# Mutations in an antibody Fv designed against KhpA

The binder covered a surface of the Lentisphaerota RNA-binding protein KhpA made of two helices, the glycine- and lysine-rich loop between them, and neighbouring strands. All structures and binding changes described here came from computational prediction, with nothing measured at the bench.

Target sequence: MPEDVKDLECFVDYVVRALVDYPDQVKVIYETRGQDESLIKIDCNKEDVGKIVGKKGKTIMAIRSLVSGAAGRMQKKVSVEVND

Starting Fv: VH: QVQLVQSGAEVKKPGASVKVSCKASGYNFDRYNISWVRQAPGQGIEWMGWIKIKDGKTNYAQKVQGRVTMTTDRSTSTAYMDLRSLRSDDTAVYYCARQPVYDDKYYDPDDTMAVWGQGTTVTVSS VL: DVVMTQSPLSLPVTLGQPASISCRSSQSLLDKDGDIDLNWFQQRPGQSPRRLIYKVSYLASGVPDRFSGSGSGTDFTLKISRVEAEDVGFYYCMQDLEGTITFGGGTKVEIK

Predicted structure:
């Protein structure tokens, strides 16, 4: 995992664990999709998916906006998905 | 991996019916809707309706109301679209697409029609 | 039903130049919670549609950042900052207010 993406993975991991009832079941998985494109996947207890997504997706969209903004300063594209 | 695989091409005469299938895999079929759209040759995309897999509730576009029935077989993770009283202007490629349940308070908008079937060509000719 | 009107219908572009596509709705797409579920799709020749943008301005996973969306209320724009050969095809906006879906009529992007 590239050093500059590790901080984004840690950020997502920290925030998600703070949102859920079963933080010990949270797994944040990094995947490369190309030279400057990456995907961060969130696995968790299925009962916690709604807590990460938030009402009308507002929570996960906020996470995506911050990750995208930070990644853009490093000239990288980082997407975030919640595994259902 | 999430997939929607549709049934093969169909040739029909006016007045007949067609039933297109859409088999889902790689996700929890019951937690989503399936939308059906169609695209006539050289034309734009027209929404036909959706079905909520969990309870079978449907919402049909007004233009096809009365001629369309959408159903599911949850045991095979398959959605169906049945279009009756076919006319030549029903000639189109028919697509299924996965959609969040619209009244789910916690749906992720990144899921909206992110996954599409490959399309099914239906030709209606005399 | 909400009518979605796209312009232009045909957009010839030069490789490497920007492109801009407009979508207008017949009524405000703002829901009770202040959200707008306006999406953009790309359809390359011979392929199924591909979602580019959700919620007006959010890039779908795997979509290049040369695509961007903006707008409010009734007026929405899809921009391609530098058109590439693979961007040829049709582009559609879609609204999903109150569970009834309508698409715009489409804009054909082609290299001149």
């Amino acid at each position: 995992m590239p050093e500059d993406v590790k901080d984004l993975e840690c950020f997502v991991d920290y925030v998600v664990r703070a949102l859920v009832d079963y933080p010990d079941q949270v797994k944040v998985i990094y995947e490369t999709r190309g030279q400057d494109e990456s995907l961060i996947k969130i696995d968790c207890n299925k009962e916690d998916v709604g807590k990460i997504v938030g009402k009308k997706g507002k929570t996960i969209m906020a996470i995506r906006s911050l990750v995208s903004g930070a990644a853009g300063r490093m000239q990288k594209k980082v997407s975030v998905e919640v595994n259902d | 991996q999430v997939q929607l695989v549709q049934s093969g091409a169909e040739v029909k005469k006016p007045g007949a019916s067609v039933k297109v299938s859409c088999k889902a895999s790689g996700y929890n079929f019951d937690r989503y809707n399936i939308s059906w759209v169609r695209q006539a040759p050289g034309q734009g995309i027209e929404w036909m309706g959706w079905i909520k897999i969990k309870d079978g509730k449907t919402n049909y576009a007004q233009k096809v109301q009365g001629r369309v029935t959408m159903t599911t077989d949850r045991s095979t993770s398959t959605a169906y679209m049945d279009l009756r009283s076919l006319r030549s202007d029903d000639t189109a490629v028919y697509y299924c697409a996965r959609q969040p349940v619209y009244d789910d308070k916690y749906y992720d908008p990144d899921d909206t029609m992110a996954v599409w079937g490959q399309g099914t060509t239906v030709t209606v000719s005399s | 039903d909400v009518v979605m009107t796209q312009s232009p219908l045909s957009l010839p572009v030069t490789l490497g130049q920007p492109a801009s596509i407009s979508c207008r709705s017949s009524q405000s797409l703002l829901d009770k919670d202040g959200d707008i579920d306006l999406n953009w799709f790309q359809q390359r020749p011979g392929q199924s549609p591909r979602r580019l943008i959700y919620k007006v301005s959010y890039l779908a996973s795997g979509v290049p950042d040369r695509f961007s969306g903006s707008g409010s209320g009734t007026d929405f724009t899809l921009k391609i900052s530098r058109v590439e050969a693979e961007d040829v095809g049709f582009y559609y906006c879609m609204q999903d207010l109150e569970g009834t879906i309508t698409f715009g009529g489409g804009t054909k992007v082609e290299i001149k």

The prefixes H: and L: mark the binder's heavy and light chains, each numbered sequentially; unprefixed residues belong to the target. Each variant was built on, and compared with, the best design so far, called the incumbent.

## 1. Variant H:Y106L/H:P109L

In CDR-H3, H:Tyr106 had rested against Gly50, Gly54 and Lys55, and H:Pro109 against Lys56, Gly57 and Met61. Assuming both became leucine, the complex was predicted to be far less stable. No reliable pose emerged. Losing a flat ring and a loop-stiffening proline together may have spoiled the fit.

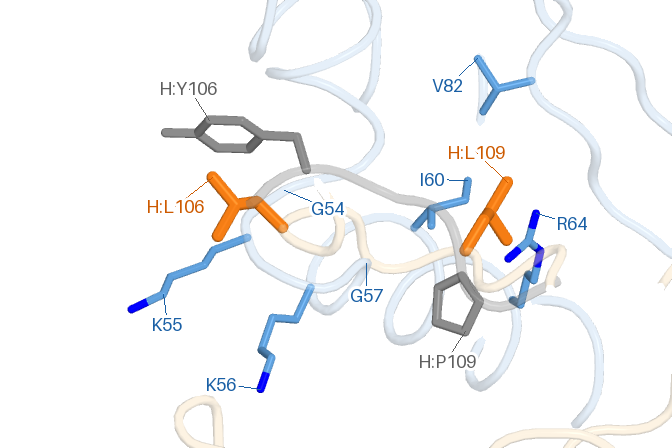
H:Y106L/H:P109L laid onto the earlier pose near Gly54, Lys56 and Gly57, with old side chains gray, new ones orange and target residues blue. In every panel, a dashed line is a polar contact in that particular model; only those that persist from model to model count as bonds in the text.

## 2. Variant L:D33N/L:Y58F

L:Asp33 in CDR-L1 had formed a salt bridge with Lys56, while L:Tyr58 in CDR-L2 lay against Met61. With these mutations, predicted binding came out far weaker than the incumbent's. The binder could not be placed with confidence, leaving the costs of the lost charge and lost hydroxyl unresolved.

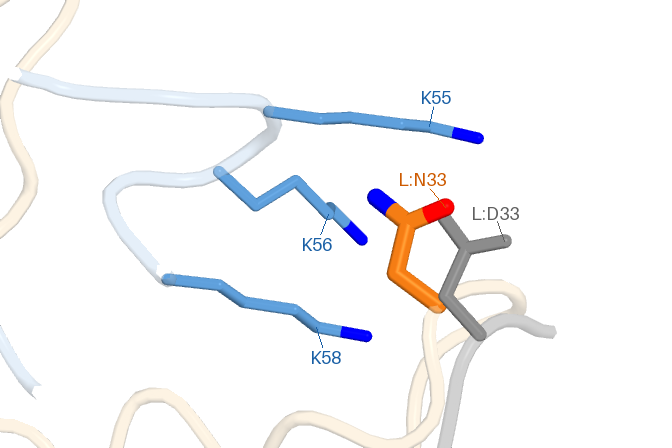
L:D33N laid onto the earlier pose beside Lys55, Lys56 and Lys58.

## 3. Variant H:D108Y/H:P109E

H:Asp108 had touched Val53 and paired with Arg64, next to H:Pro109 on Met61. Once both were replaced, the binder was expected to grip far more loosely. Its pose was uncertain. Removing Arg64's acidic partner and putting a charge beside Met61 were both plausible causes.

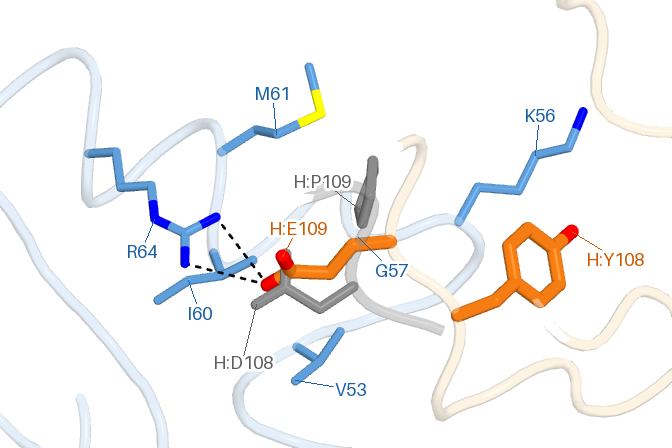
H:D108Y/H:P109E with Val53, Met61 and Arg64.

## 4. Variant L:K55Y

L:Lys55 in CDR-L2 had hydrogen-bonded to the Lys56 backbone and leaned on Met61. Assuming a tyrosine here, the modelled complex was more stable, and this variant became the incumbent. L:Tyr55 kept both contacts, and L:Ser61 gained packing against Glu81. The ring may have suited Met61 better while its hydroxyl supplied the hydrogen bond.

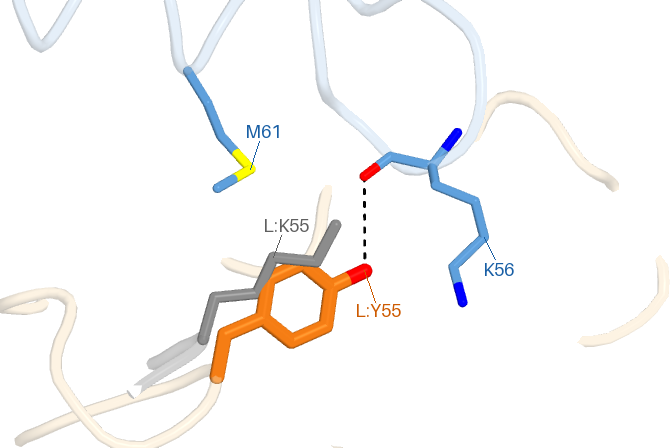
L:K55Y with Lys56 and Met61.

## 5. Variant H:K105R/L:D33Y

H:Lys105 in CDR-H3 had touched Lys55 and shared a backbone hydrogen bond with Lys56; L:Asp33 now bridged both lysines. With these mutations, computed binding was much weaker. H:Arg105 kept the backbone bond but brought its charge near Lys55, and L:Tyr33 only packed against Lys56. In this setting, the basic loop probably lacked enough compensation.

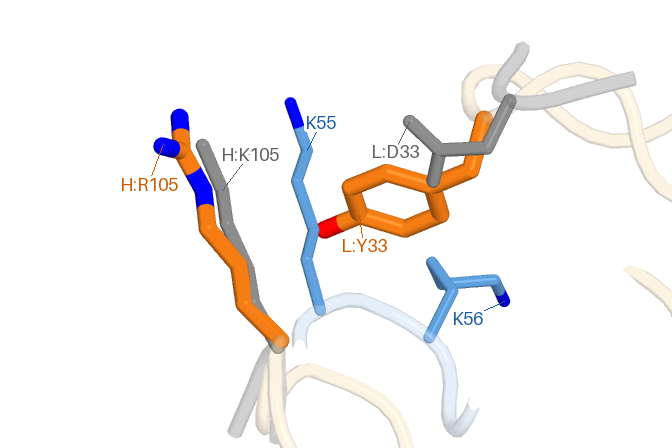
H:K105R/L:D33Y with Lys55 and Lys56.

## 6. Variant H:Y32F/L:A60D

H:Tyr32 in CDR-H1 had only grazed Asp84, and L:Ala60 in CDR-L2 had no persistent contact. Once both were mutated, the predicted grip was far looser. Neither new residue engaged the target consistently. L:Asp33 lost its bridge to Lys55 and L:Ser61 lost hold of Glu81, suggesting an indirect disturbance.

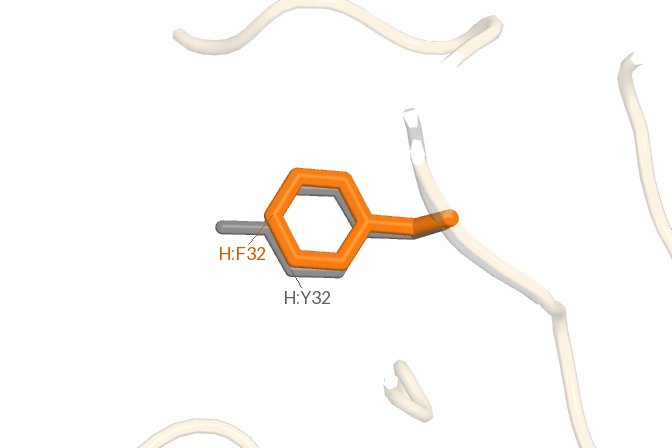
H:Y32F, with the old binder laid onto the new pose and no target residue near enough to draw.

## 7. Variant H:Y32H/L:Y55F

H:Tyr32 had been at the fringe of Asp84, while L:Tyr55 bonded to the Lys56 backbone and touched Met61. Assuming these substitutions, the complex was computed to be less stable. H:His32 hydrogen-bonded to Asp84, and L:Phe55 packed against Lys56 and Met61. Phenylalanine could not make the backbone bond, which may have outweighed the gain. The bridge from L:Asp33 to Lys55 also disappeared.

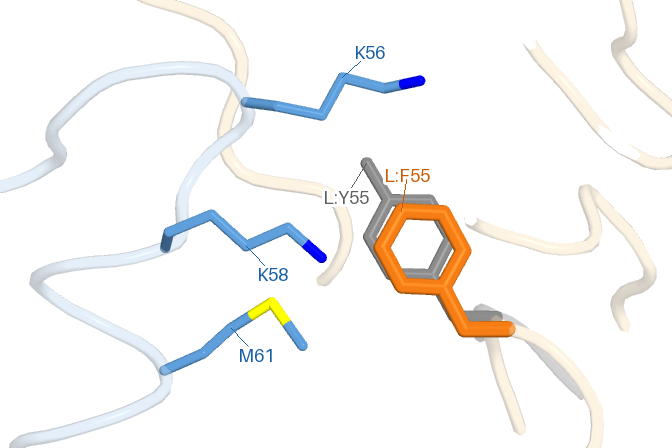
L:Y55F with Lys56, Lys58 and Met61.

## 8. Variant L:D37Y/L:Y55T

L:Asp37 in CDR-L1 had scarcely reached Lys56, whose backbone L:Tyr55 held. With this pair, predicted binding fell below the incumbent's. L:Tyr37 remained marginal, and L:Thr55 touched Met61 but was probably too short for the hydrogen bond. Backbone bonds appeared elsewhere, but L:Asp35 lost its bridge to Lys56.

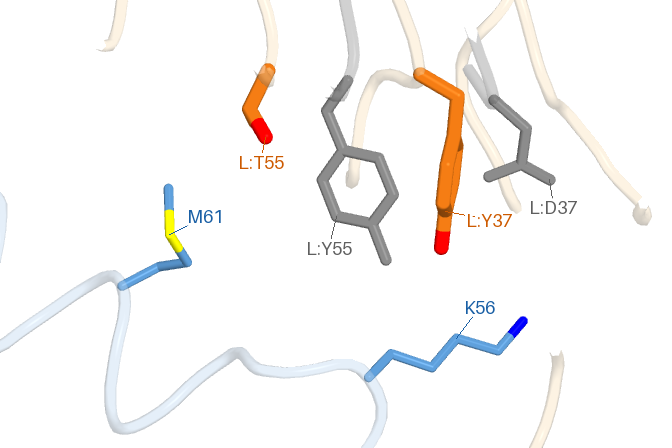
L:D37Y/L:Y55T with Lys56 and Met61.

## 9. Variant H:R31Y/H:K105T

H:Arg31 in CDR-H1 had brushed Lys46, Val49 and Asp84, while H:Lys105 contacted Lys55 and the Lys56 backbone. Once both were changed, the binder was expected to hold more loosely. H:Tyr31 settled against Asp84, but H:Thr105 only skimmed Gly54. The short, branched threonine may have shifted CDR-H3, since H:Asp108 also left Val53.

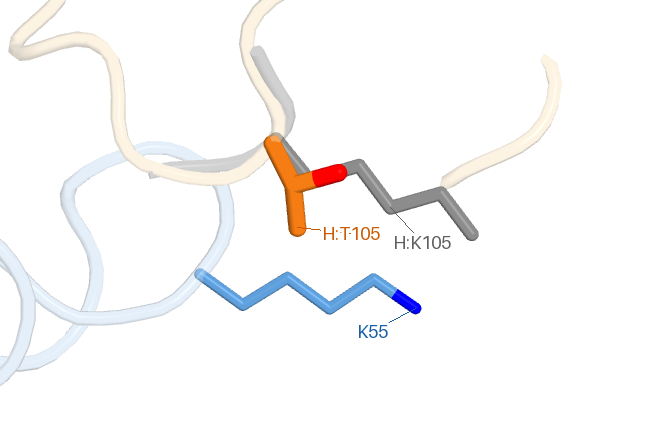
H:K105T with Lys55.

## 10. Variant H:D108E/L:D35I

H:Asp108 had contacted Val53 and Arg64, and L:Asp35 in CDR-L1 had bridged Lys56 and Lys58. Assuming these mutations, predicted stability dropped sharply. No dependable pose was found. Glutamate kept the charge but may have been too long, while isoleucine offered the lysines no polar partner.

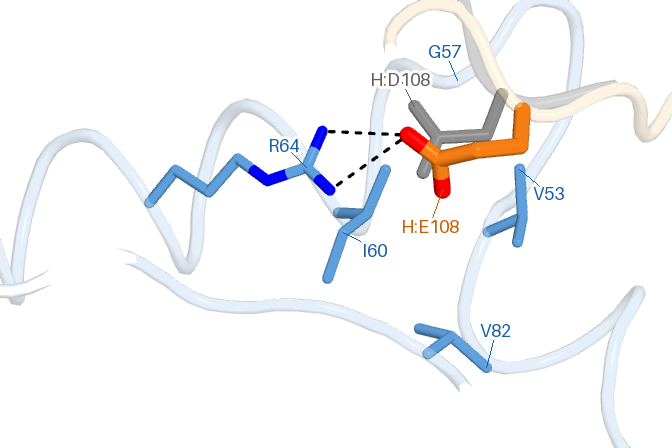
H:D108E with Val53, Ile60 and Arg64.

## 11. Variant H:K105R/L:Y55R

H:Lys105 had engaged Lys55 and Lys56, and L:Tyr55 the Lys56 backbone and Met61. With arginine at both positions, modelled binding came out stronger, and the pair was carried forward. L:Arg55 preserved both contacts despite the nearby charge of Lys56, H:Arg105 touched the loop only lightly, and L:Asp35 gained packing against Lys56. Arginine's reach and hydrogen-bond donors may have suited L:55, but the contacts did not clearly explain the gain or assign it to either mutation.

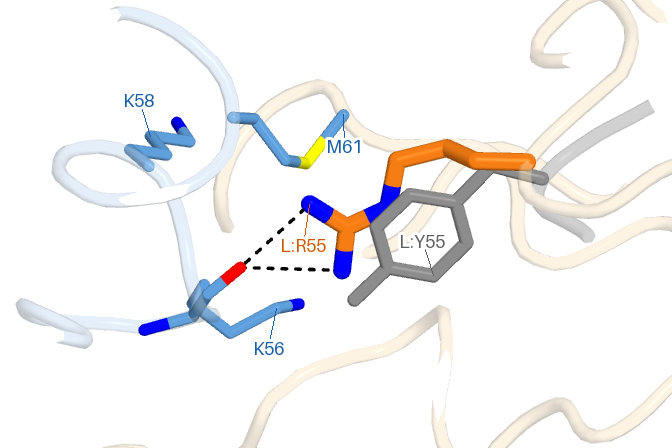
L:Y55R with Lys56, Lys58 and Met61.

## 12. Variant H:Y106F

H:Tyr106 had lain over Gly50 and Gly54. Once its hydroxyl was removed, the predicted grip loosened. H:Phe106 packed against Gly54 and Lys55 instead, and L:Asp35 lost its contacts with Lys56, although L:Tyr58 gained a bond to Ser65. The hydroxyl may have helped seat the ring near Gly50.

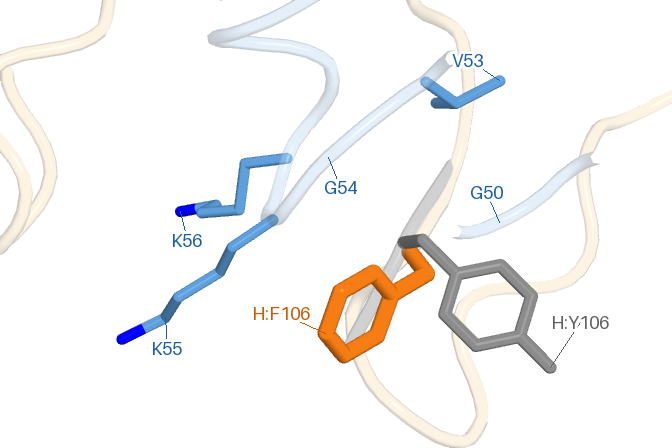
H:Y106F with Gly50, Gly54 and Lys55.

## 13. Variant H:D104G/L:R55K

H:Asp104 in CDR-H3 had made no lasting contact, whereas L:Arg55 held the Lys56 backbone and Met61. Assuming these changes, the modelled complex was far less stable. H:Gly104 stayed clear of the target, and L:Lys55 merely brushed Lys56 and Lys58. Lysine had made the backbone bond in the starting design, so a more flexible, less acidic CDR-H3 may have contributed.

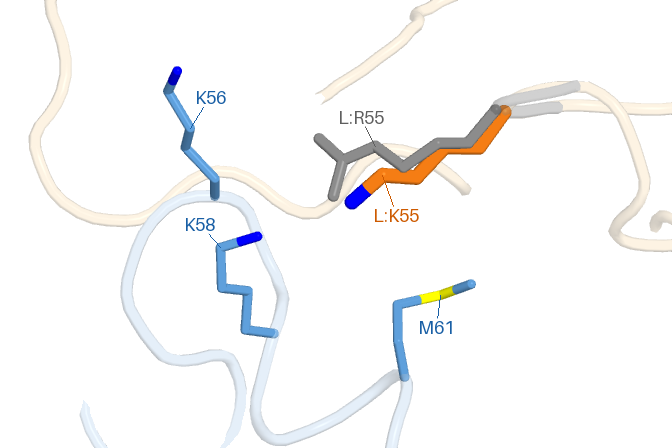
L:R55K with Lys56, Lys58 and Met61.

## 14. Variant H:Y102H/H:Y106S

In CDR-H3, H:Tyr102 had no regular target contact, and H:Tyr106 covered Gly50 and Gly54. With both replaced, computed binding was weaker. H:His102 just reached Lys56, while H:Ser106 skimmed Val49, Gly50 and Val53. Polar contacts to Asp84, Lys56 and Glu81 vanished elsewhere. Serine was probably too small to cover the flat glycine patch.

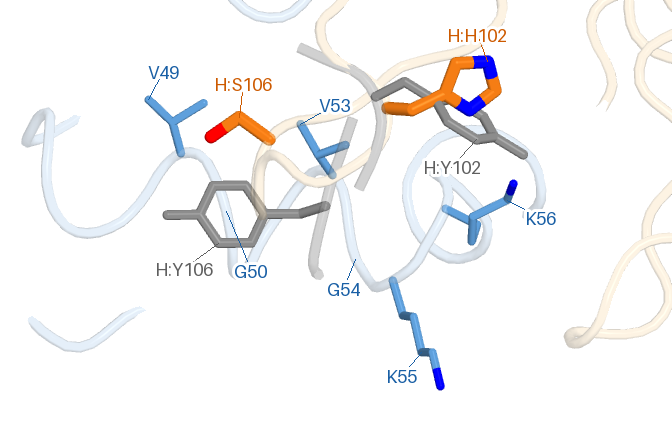
H:Y102H/H:Y106S with Gly50, Val53, Gly54 and Lys56.

## 15. Variant L:D33Y/L:D35T

Both aspartates had paired with Lys56, and L:Asp35 also with Lys58. Once they were replaced, the binder was predicted to grip more tightly, making this the incumbent. L:Tyr33 packed along Lys55 and Lys56 and bonded through its backbone to Lys58. L:Thr35 hydrogen-bonded to Lys56 and touched Lys58. L:Asp37 took up a salt bridge to Lys56, and H:Asp104 gained contacts with Lys55 and the Lys56 backbone. This reorganisation may explain why L:D33Y fared differently than in variant 5.

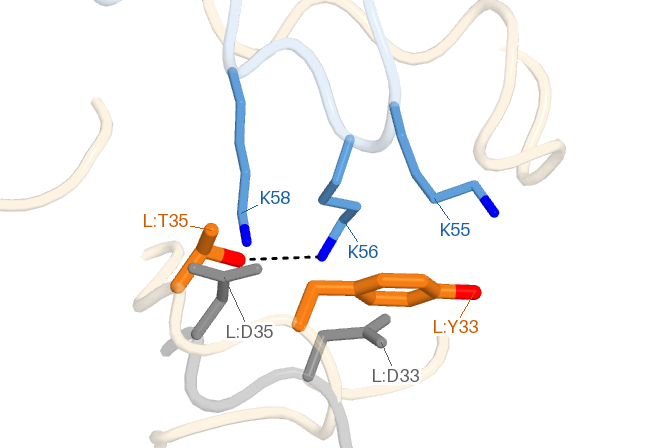
L:D33Y/L:D35T with Lys55, Lys56 and Lys58.

## 16. Variant L:R55I/L:L59Q

In CDR-L2, L:Arg55 had held the Lys56 backbone and Met61, and L:Leu59 had rested on Lys77. Assuming these mutations, the complex was expected to be much less stable. L:Ile55 hardly reached Met61. L:Gln59 hydrogen-bonded to Lys77, but the bonds from L:Thr35 to Lys56 and L:Ala60 to Lys77 were lost. A short side chain with no donor again seemed ill-suited to L:55.

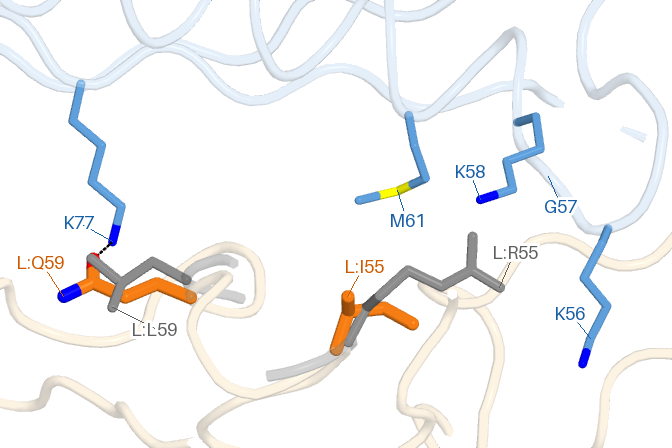
L:R55I/L:L59Q with Lys56, Met61 and Lys77.

## 17. Variant H:Y32F/H:D110S

H:Tyr32 had hydrogen-bonded to Asp84, while H:Asp110 in CDR-H3 bridged Arg64 close to the like charge of Glu81. With this pair, predicted binding was about equal to that of the incumbent, which was retained. H:Phe32 still packed against Asp84, and H:Ser110 hydrogen-bonded to Arg64. Relief of repulsion may have offset the lost interactions.

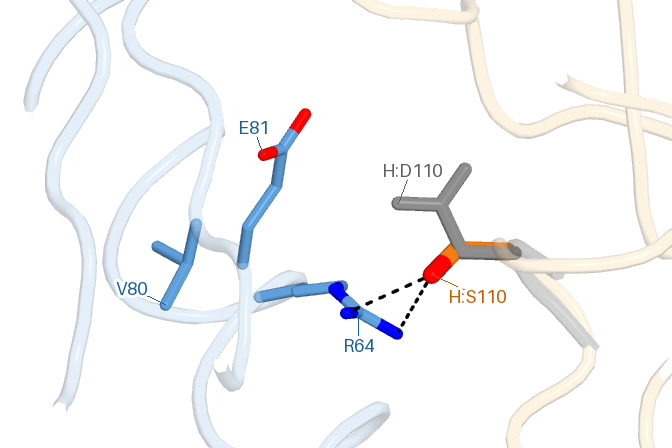
H:D110S with Arg64, Val80 and Glu81.

## 18. Variant L:A60D

L:Ala60 had bonded through its backbone to Lys77. Once it became aspartate, the predicted grip was far looser. No trustworthy pose remained. A charged, larger side chain may have disturbed this end of CDR-L2, and the result suggested that this mutation also contributed to the decline in variant 6.

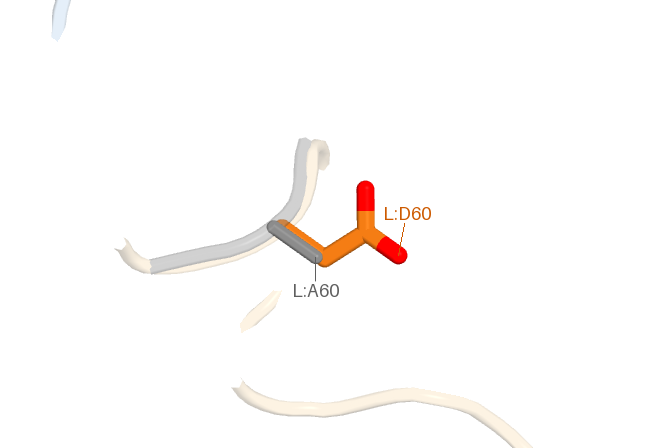
L:A60D laid onto the earlier pose, with no target residue near enough to draw.

## Final design and the target's preferences

Variant 15 was the best overall. It carried H:K105R/L:D33Y/L:D35T/L:K55R relative to the start, had a confidently modelled interface, and was predicted to bind far better.

Final Fv: VH: QVQLVQSGAEVKKPGASVKVSCKASGYNFDRYNISWVRQAPGQGIEWMGWIKIKDGKTNYAQKVQGRVTMTTDRSTSTAYMDLRSLRSDDTAVYYCARQPVYDDRYYDPDDTMAVWGQGTTVTVSS VL: DVVMTQSPLSLPVTLGQPASISCRSSQSLLDKYGTIDLNWFQQRPGQSPRRLIYRVSYLASGVPDRFSGSGSGTDFTLKISRVEAEDVGFYYCMQDLEGTITFGGGTKVEIK

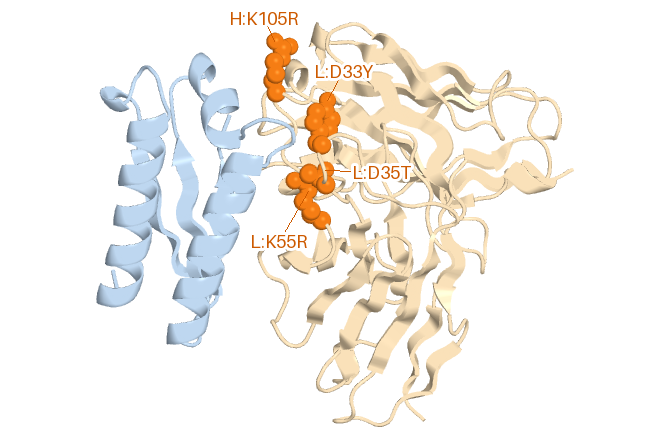
The final complex, with the target pale blue, the binder pale orange and side chains that differ from the start as orange spheres.

The predictions favored surrounding the Lys55–Lys58 loop with mixed chemistry: aspartates at L:31 and L:37 for Lys56, tyrosine at L:33 along the lysine side chains, threonine at L:35, and backbone bonds from H:Asp104 and H:Tyr107. At L:55 they favored a long hydrogen-bond donor, arginine or tyrosine, able to reach the Lys56 backbone while lying against Met61. H:Pro109, L:Tyr54 and L:Tyr58 completed the cover over Met61.

The best model also kept tyrosine at H:106 over Gly50, aspartate at H:108 opposite Arg64, and alanine at L:60 beside Lys77. The hydroxyl at H:32 and the charge at H:110 appeared dispensable when removed together.

The clearest mutations to avoid, because they were tested alone, were H:Y106F and L:A60D. The predictions also disfavored short or nonpolar residues at L:55, replacing H:Asp108 or H:Pro109, and removing CDR-L1 acids without new contacts to the lysines, although that evidence came from paired mutations.